Reading replacements in a minibinder against Campylobacter cytidylate kinase

Target sequence: MIISIARQTGAGGRETARKLAERLGYTYLAKADLLRKADELGCFEQMYEFYNEMPVNTLLQAISHNELANEQKRDRIVAIYEKIVSGGNVIVLGRCAGFFLRGHPDLLTVFLRASDEFKLARLEKEGHTDAREYMENSDAGRMSFHQYYTNQVWGASANYNICIDTSYCGIDNAVNIIEYLVKHHIEK

Starting binder, 67 residues: GDREELEAMLAEARRLIDAGGLSHENRRAVKMIIKRILQHPEFDEELQAAKEVVMALAEADDDDDDN

A model of the two together, with the target as the first chain:
């Protein structure tokens, strides 16, 4: 199975994904891993562009929303993702993986959220001196990135198989919930 | 020449990452350096070194819940 984990900054997405991967014996793939695999496929520049390219002017952004070039860009990213996750049993953290892999028969999409207090406390423990500013800027970037590539609202429940509040259930229980769905979902 | 300039830019990018390349300005500076090197595919060694710099930045971002 392929598991896509998206998350609010500070909600424990990395910890949840790593713990889940260990428990399932799955391969954990984050940004660096995706870039490394894309390089092995000869697609480094395309994947780097995907991670780092944002329209610098309004005309390019408008063209991207309404033209064949944007569709062709999405198709290239779909193909790269499909090759990277071939063989299955992977967890992909972030970068709209759930959207680009939405045609995959064995996909579970997860969104992790939490209360501000929970997220700020975690970010401060990780050494962020301006945790609220960091959190808000990071989430705004994720929202903009998601909107640009997918035309969907980042974090909207309709885009995910499950949304979990990690400040409510805790990280270990978020892992338990996701594992339960891996084992007890309706087959496609 | 151009190769020596790209090597100096790579050294600066590595320094920024090692100094805590989590700041918005440091990430932007590194991205501009990488963009410059990617325009020169004829410098294979520098291109490979640039890819390693990108991997290091991505690993730092992964440690901080990157975008």
């Amino acid at each position: 199975m392929i598991i896509s984990i998206a998350r609010q900054t500070g909600a424990g997405g990395r910890e949840t994904a790593r713990k889940l991967a260990e428990r399932l014996g799955y391969t954990y793939l984050a940004k660096a891993d995706l870039l490394r695999k894309a390089d092995e496929l000869g697609c480094f520049e395309q994947m780097y562009e995907f991670y780092n390219e944002m329209p610098v002017n309004t005309l390019l952004q408008a063209i991207s929303h309404n033209e064949l070039a944007n569709e062709q860009k999405r198709d290239r990213i779909v193909a790269i993702y499909e090759k990277i996750v071939s063989g299955g049993n992977v967890i992909v953290l972030g970068r709209c993986a759930g959207f680009f892999l939405r045609g995959h028969p064995d996909l579970l999409t997860v969104f992790l959220r939490a209360s501000d207090e929970f997220k700020l406390a975690r970010l401060e423990k990780e050494g962020h001196t301006d945790a609220r500013e960091y959190m808000e800027n990071s989430d705004a970037g994720r929202m903009s990135f998601h909107q640009y590539y997918t035309n969907q609202v980042w974090g909207a429940s309709a885009n995910y198989n499950i949304c979990i509040d990690t400040s409510y259930c805790g990280i270990d229980n978020a892992v338990n919930i996701i594992e339960y769905l891996v084992k007890h979902h309706i087959e496609k | 020449g151009d190769r020596e300039e790209l090597e100096a830019m790579l050294a600066e990018a590595r320094r920024l990452i090692d100094a805590g390349g989590l700041s918005h300005e440091n990430r932007r500076a590194v991205k501009m350096i990488i963009k410059r090197i990617l325009q020169h595919p004829e410098f294979d060694e520098e291109l490979q070194a640039a890819k390693e710099v990108v991997m290091a930045l991505a690993e730092a971002d992964d440690d901080d819940d990157d975008n």

The site on the kinase is mostly helical. Target Leu35, Phe44 and Tyr48 offer a nonpolar surface, bordered by charged residues such as Lys31, Arg36 and Asp39. The starting binder covers it with helices 2 and 3, while its acidic C-terminal end reaches target Arg7, Arg14 and Arg142.

All structures and outcomes here are computational predictions, and none comes from an assay. Each mutant is made from and compared with the template, meaning the best design so far. Replacements are always in the binder.

1. What follows from L47H and M55F, both in helix 3? Result: Predicted binding is improved, and this mutant becomes the template. Binder Leu47 only grazes target Glu45, whereas histidine hydrogen-bonds to it. Binder Phe55 keeps methionine's packing on target Leu35, Arg36 and Phe44 and also reaches Asp39. A polar partner for the acid and a broader nonpolar surface may both help.

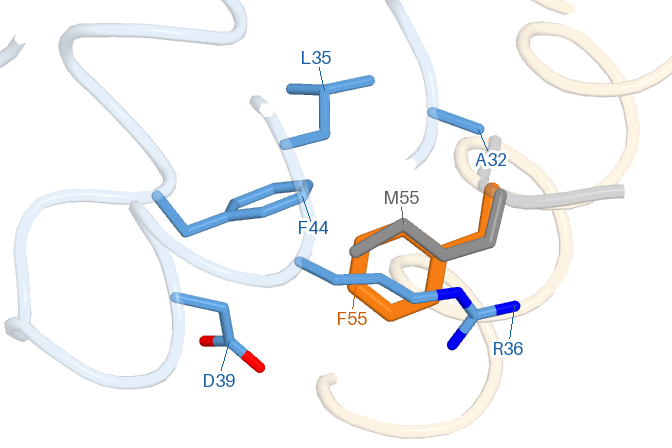
M55F beside target Leu35, Arg36, Asp39 and Phe44, with the old side chain gray, the new one orange and target residues blue. Dashes in these pictures mark polar contacts in a single prediction; the text goes by what most predictions agree on, which may be fewer bonds.

2. How does I34F in helix 2 fare with N67A at the C-terminus? Result: The mutant comes out behind in the prediction. Binder Ile34 rests against target Tyr48, but the larger phenylalanine hardly meets it, suggesting that shape matters more than bulk here. Binder Ala67 also gives up asparagine's packing on target Glu126, so either replacement could be responsible.

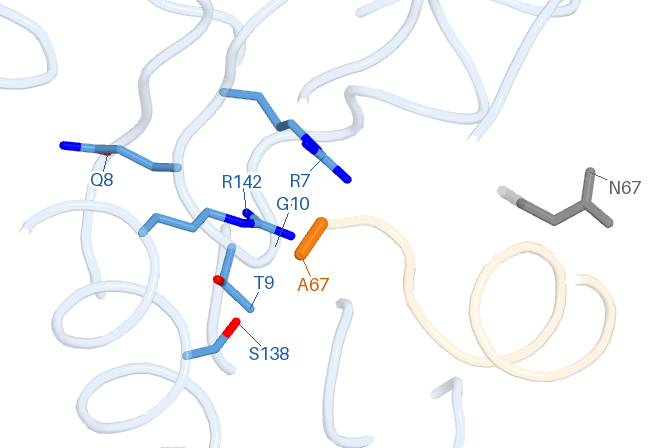
N67A near target Arg7, Gly10 and Arg142, with the old binder laid onto the new pose.

3. What happens with H47R and K51V in helix 3? Result: Predicted binding is essentially unchanged, and the template stays. Binder Val51 still packs on target Phe44 but cannot form lysine's salt bridge to Asp39. Binder Arg47 now pairs with both target Asp39 and Glu45, so one positive charge may be standing in for another.

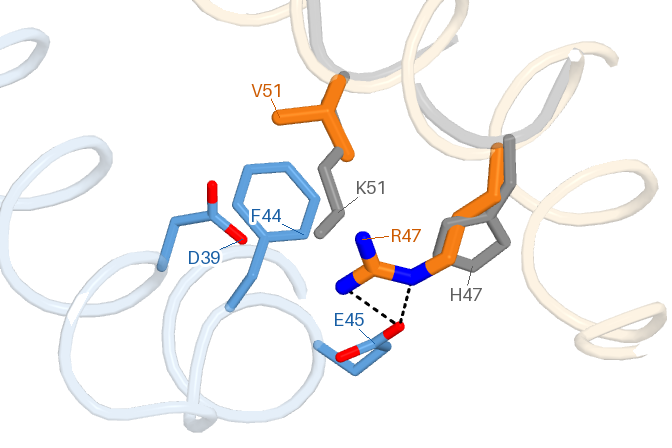
K51V and H47R with target Asp39, Phe44 and Glu45.

4. What is the effect of E59K in helix 3 and D66E in the tail? Result: The prediction stays about level. Binder Lys59 loses glutamate's salt bridge to target Arg36 and lies near the like charges of Arg14 and Arg18. However, binder Glu52 takes over the Arg36 pairing, perhaps compensating. The acid at binder position 66 switches its salt bridge from target Arg7 to Arg14.

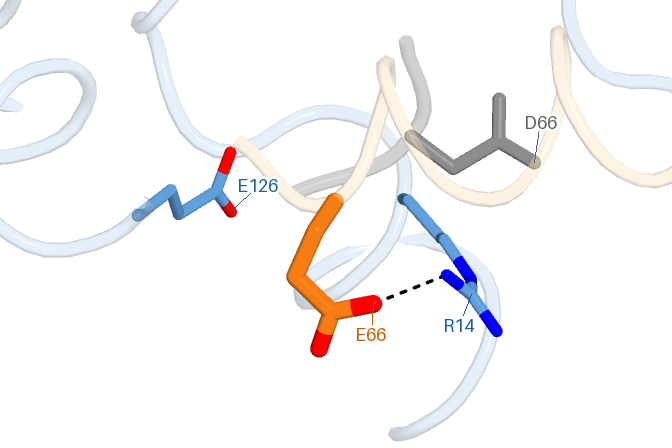
D66E near target Arg14 and Glu126, with the old binder laid onto the new pose.

5. How does the tail respond to D64G, D65Q and N67Q? Result: Predicted binding is about the same. Binder positions 64 and 65 lose backbone hydrogen bonds to target Tyr134, Arg7 and Arg142, while binder Gln67 gains one to Arg7 and packs on Arg14. The tail appears able to trade one set of contacts for another.

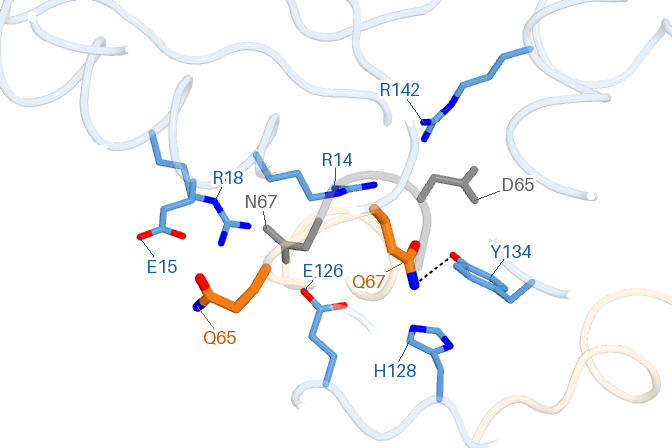
N67Q and D65Q among target Arg14, Glu126, Tyr134 and Arg142.

6. What about A58G in helix 3 with D64N in the tail? Result: The pair is computed to be unfavorable. The methyl group of binder Ala58 sits against target Lys31 and Ala32, and glycine keeps only a faint contact with Ala32. Binder Asn64 loses the backbone bond to target Tyr134. Since mutant 5 tolerates that loss, the likelier cause is Gly58, which removes packing and tends to destabilize a helix.

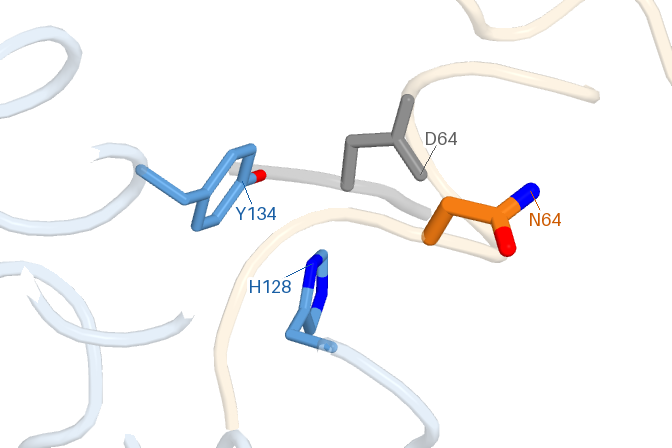
D64N beside target His128 and Tyr134.

7. What comes of K31E and K35L in helix 2, plus V54A in helix 3? Result: The set is computed to be favorable and becomes the template. Binder Lys35 has no stable contact, but leucine packs on target Tyr48 and Asn52. Binder Ala54 retains valine's contacts with target Phe44 and Tyr48, while binder Glu31 loses lysine's packing on Asn52 and just brushes Tyr48. Extra nonpolar cover for the tyrosine ring is a plausible explanation, though no replacement is tested alone.

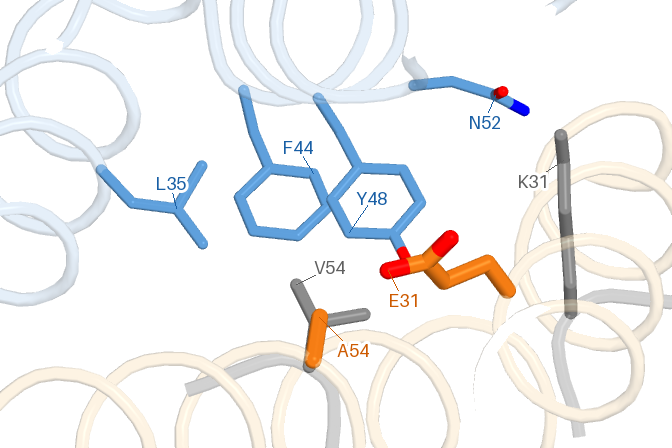
V54A and K31E with target Leu35, Phe44, Tyr48 and Asn52.

8. Where do D64R and N67S, both in the tail, leave the design? Result: Predicted binding is little changed. Binder Arg64 removes an acid from beside target Glu126 and exchanges a hydrogen bond to Tyr134 for bonds to His128 and Arg14. Binder Ser67 keeps the bonds to target Arg7 and Arg142, which use its backbone and so need no particular side chain.

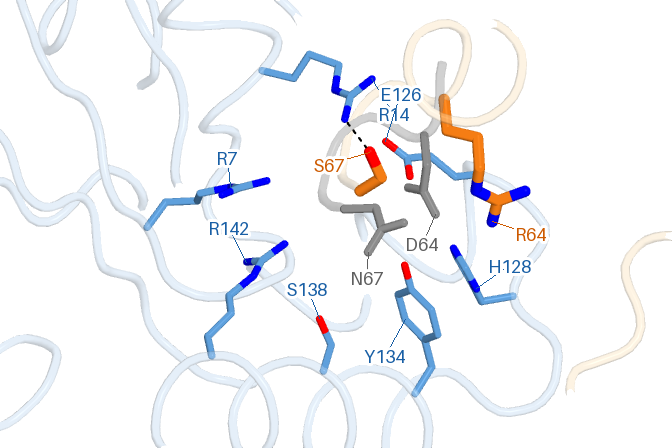
N67S and D64R among target Arg7, Arg14, His128 and Arg142.

9. How do D44P and D63A, at opposite ends of helix 3, perform? Result: They come out ahead in the prediction and are carried forward. The contacts do not explain why: binder position 44 has no lasting contact before or after, and binder Ala63 loses a backbone bond to target Arg14. Proline often suits the start of a helix and alanine favors helical structure, so the benefit may lie within the binder.

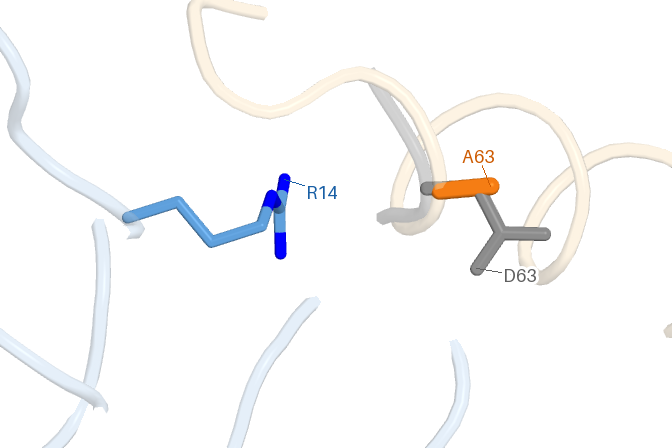
D63A near target Arg14.

10. What does D64R do alongside D66E in the tail? Result: Predicted binding is largely unchanged. Binder Arg64 keeps hydrogen bonds to target Arg14 and His128, loses one to Tyr134 and removes a like charge near Glu126. Binder Glu66 preserves aspartate's packing and salt bridge with target Arg122, adding a backbone bond to Glu126. These exchanges seem to balance.

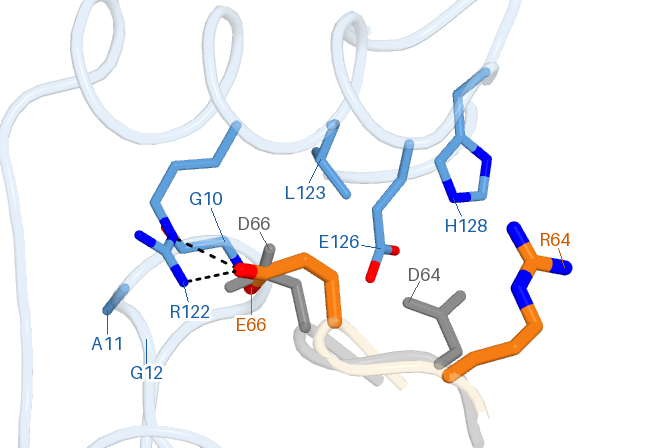
D66E and D64R with target Gly10, Arg122, Glu126 and His128.

11. What follows from E31K in helix 2 and E59S in helix 3? Result: The pair is predicted to impair binding. Binder Glu31 packs on target Asn52 in this template, whereas the restored lysine makes only glancing contacts. Binder Ser59 drops the salt bridge to target Arg36, and unlike in mutant 4, no other acid takes it over. That loss may matter, but the two effects cannot be separated.

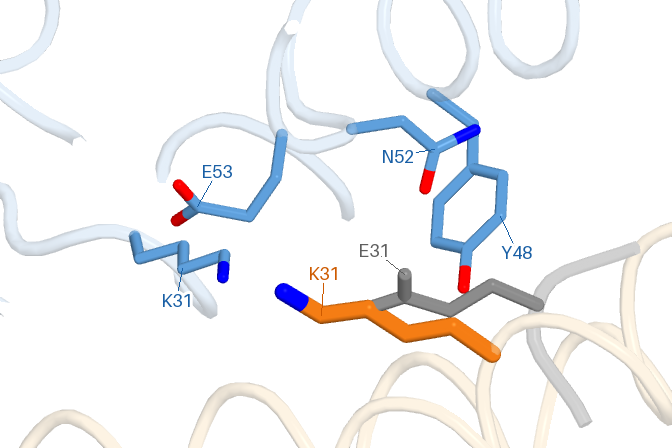
E31K near target Tyr48, Asn52 and Glu53.

12. How does the design take L38F in helix 2 with A58L in helix 3? Result: Predicted binding is sharply reduced. Binder Leu58 adds target Leu35 and Tyr51 to alanine's contacts. Yet binder Phe38 loses leucine's contact with target Glu45, and binder Leu35 comes off target Tyr48. The larger side chains probably disturb a close fit, so touching more residues need not help.

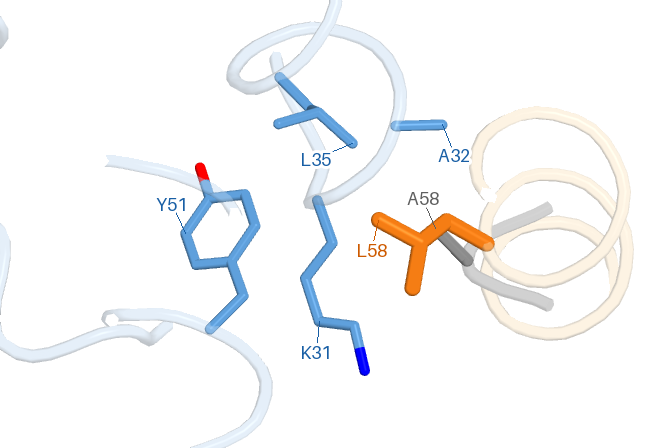
A58L with target Lys31, Ala32, Leu35 and Tyr51.

13. What is the outcome of A54P and F55G, neighbors in helix 3? Result: The mutant falls far behind in the prediction. It has no reliably modelled placement, so its contacts cannot be read. In the template, binder Ala54 meets target Tyr48, and binder Phe55 covers target Leu35, Arg36, Asp39 and Phe44. Glycine removes that ring, and a mid-helix proline cannot donate a backbone hydrogen bond, so both packing and fold likely suffer.

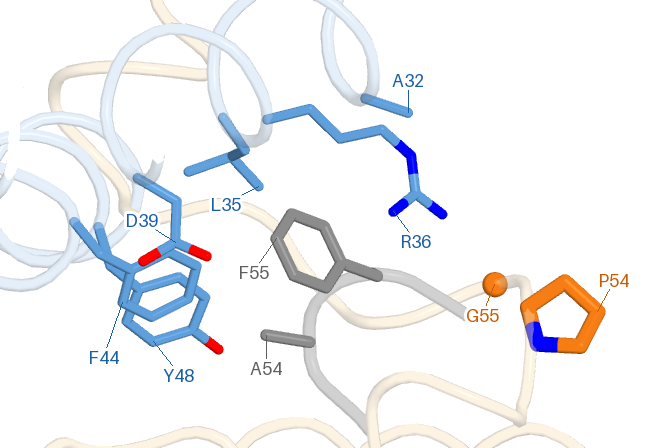
F55G and A54P near target Leu35, Arg36, Phe44 and Tyr48, with the mutant laid onto the template's pose.

14. What happens when D62A in helix 3 accompanies D66E? Result: Predicted binding is reduced. Binder Asp62 forms a salt bridge with target Arg14 and hydrogen-bonds to the backbone of target Lys31 and Ala32. Alanine does neither, and binder Glu66 also loses its hold on target Arg122. Because D66E is tolerated in mutants 4 and 10, Asp62 is probably the important loss, perhaps as an anchor for the tail.

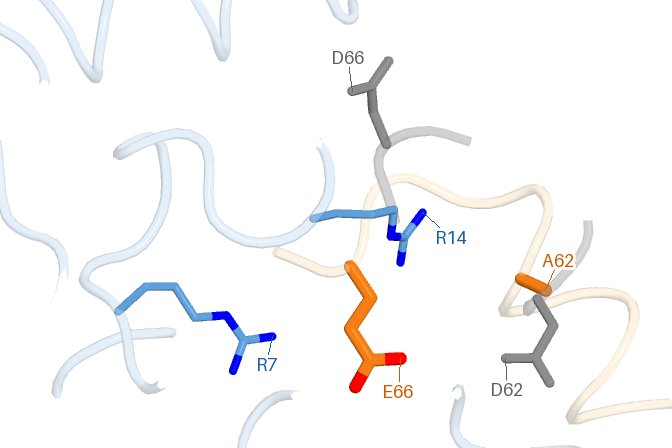
D66E and D62A near target Arg7 and Arg14, with the old binder laid onto the new pose.

15. How do L35A in helix 2, A54R in helix 3 and D64G in the tail fare? Result: They are computed to be strongly unfavorable. Binder Ala35 gives up most of leucine's packing on target Tyr48 and Glu49. Binder Arg54 reaches target Leu35, Phe44, Tyr48 and the Tyr51 backbone, but puts a long, charged side chain against a nonpolar surface. Binder Gly64 loses bonds to target His128 and Tyr134. Mutant 5 tolerates that glycine, pointing to the helix replacements as likelier causes.

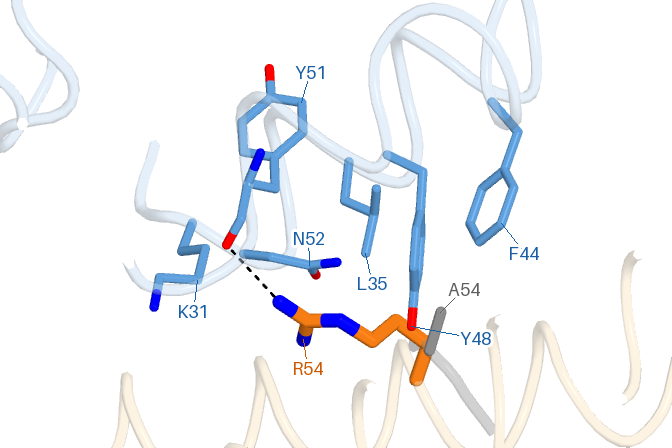
A54R among target Leu35, Phe44, Tyr48 and Tyr51.

16. What does V53I in helix 3 do together with D66E? Result: The pair is predicted to improve binding and becomes the template. Binder position 53 makes no consistent target contact with either side chain, and binder Glu66 repeats aspartate's contacts, including the salt bridge to target Arg122. Binder Ala54 does regain target Phe44, so isoleucine might subtly adjust the helix, but the contacts give no clear explanation.

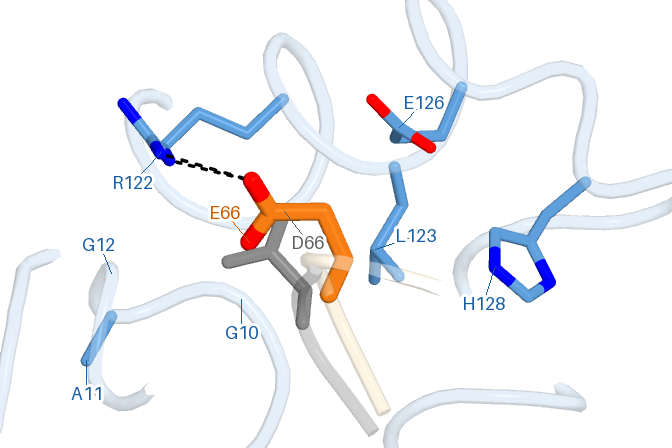
D66E with target Gly10, Arg122, Leu123 and Glu126.

17. What is the effect of E7R in helix 1 and N26E in helix 2? Result: Predicted binding is effectively unchanged. Neither binder position holds a contact with the target before or after, which probably explains why altering their charges matters so little.

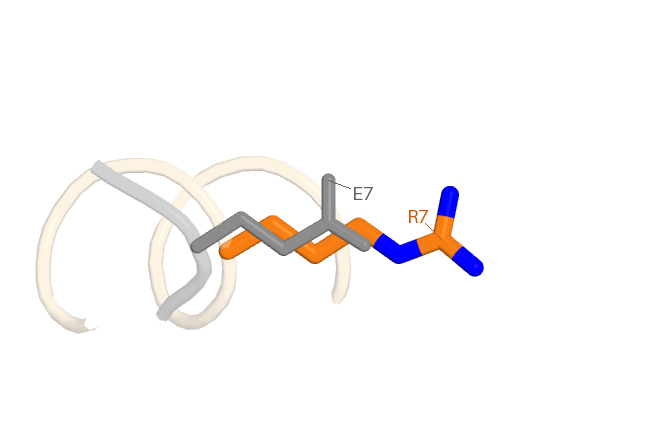
E7R, with no target residue close enough to be drawn.

18. What comes of I34R in helix 2 and K51P in helix 3? Result: The pair is predicted to impair binding severely. No dependable pose emerges. In the template, binder Ile34 packs on target Tyr48, while binder Lys51 pairs with target Asp39 and lies against Phe44. Arginine brings charge to a nonpolar contact and proline likely disrupts helix 3, so either could be to blame.

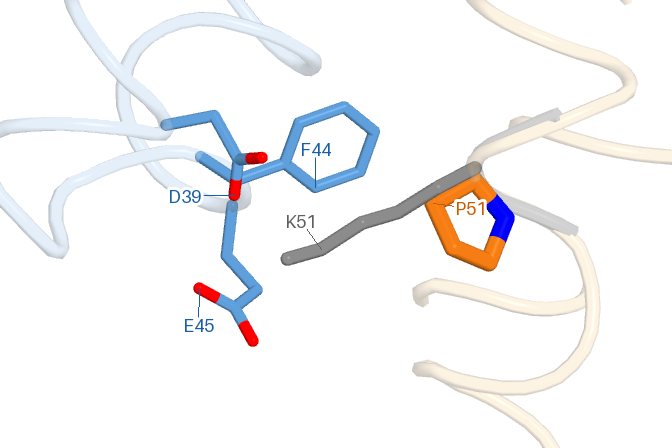
K51P near target Asp39, Phe44 and Glu45.

The best design overall is mutant 16, which carries K31E, K35L, D44P, L47H, V53I, V54A, M55F, D63A and D66E. Its predicted binding is far better than that of the starting binder, and its interface is modelled with confidence.

Final sequence: GDREELEAMLAEARRLIDAGGLSHENRRAVEMIILRILQHPEFPEEHQAAKEIAFALAEADDADDEN

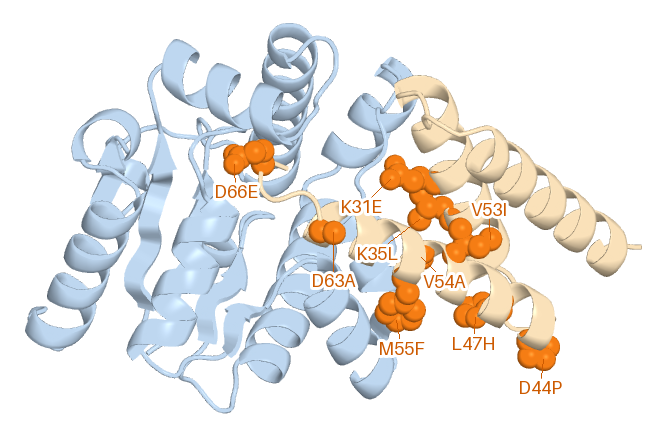
The whole final complex, with the target pale blue, the binder pale orange and side chains that differ from the start as orange spheres.

The predictions favor a closely fitted nonpolar face over target Leu35, Phe44 and Tyr48. On the binder, this means aliphatic side chains at 34, 35 and 38, a large nonpolar one such as Phe55, and small ones such as Ala54 and Ala58. Most of this evidence comes from combined replacements, so individual preferences remain inferences.

Around that face, the predictions favor complementary polar groups: binder His47 for target Glu45, a positive charge such as binder Lys51 for target Asp39, and an acid such as binder Glu59 for target Arg36. Binder Asp62 appears especially valuable, engaging target Arg14 and the backbone of target Lys31 and Ala32. The tail is more permissive, although it keeps an acid at 66, beside target Arg122, in the final model.

The predictions argue against proline in the middle of helix 3, glycine at binder positions 55 and 58, extra bulk at 34, 38 or 58, arginine in the nonpolar face, and removing a charged contact without supplying a substitute.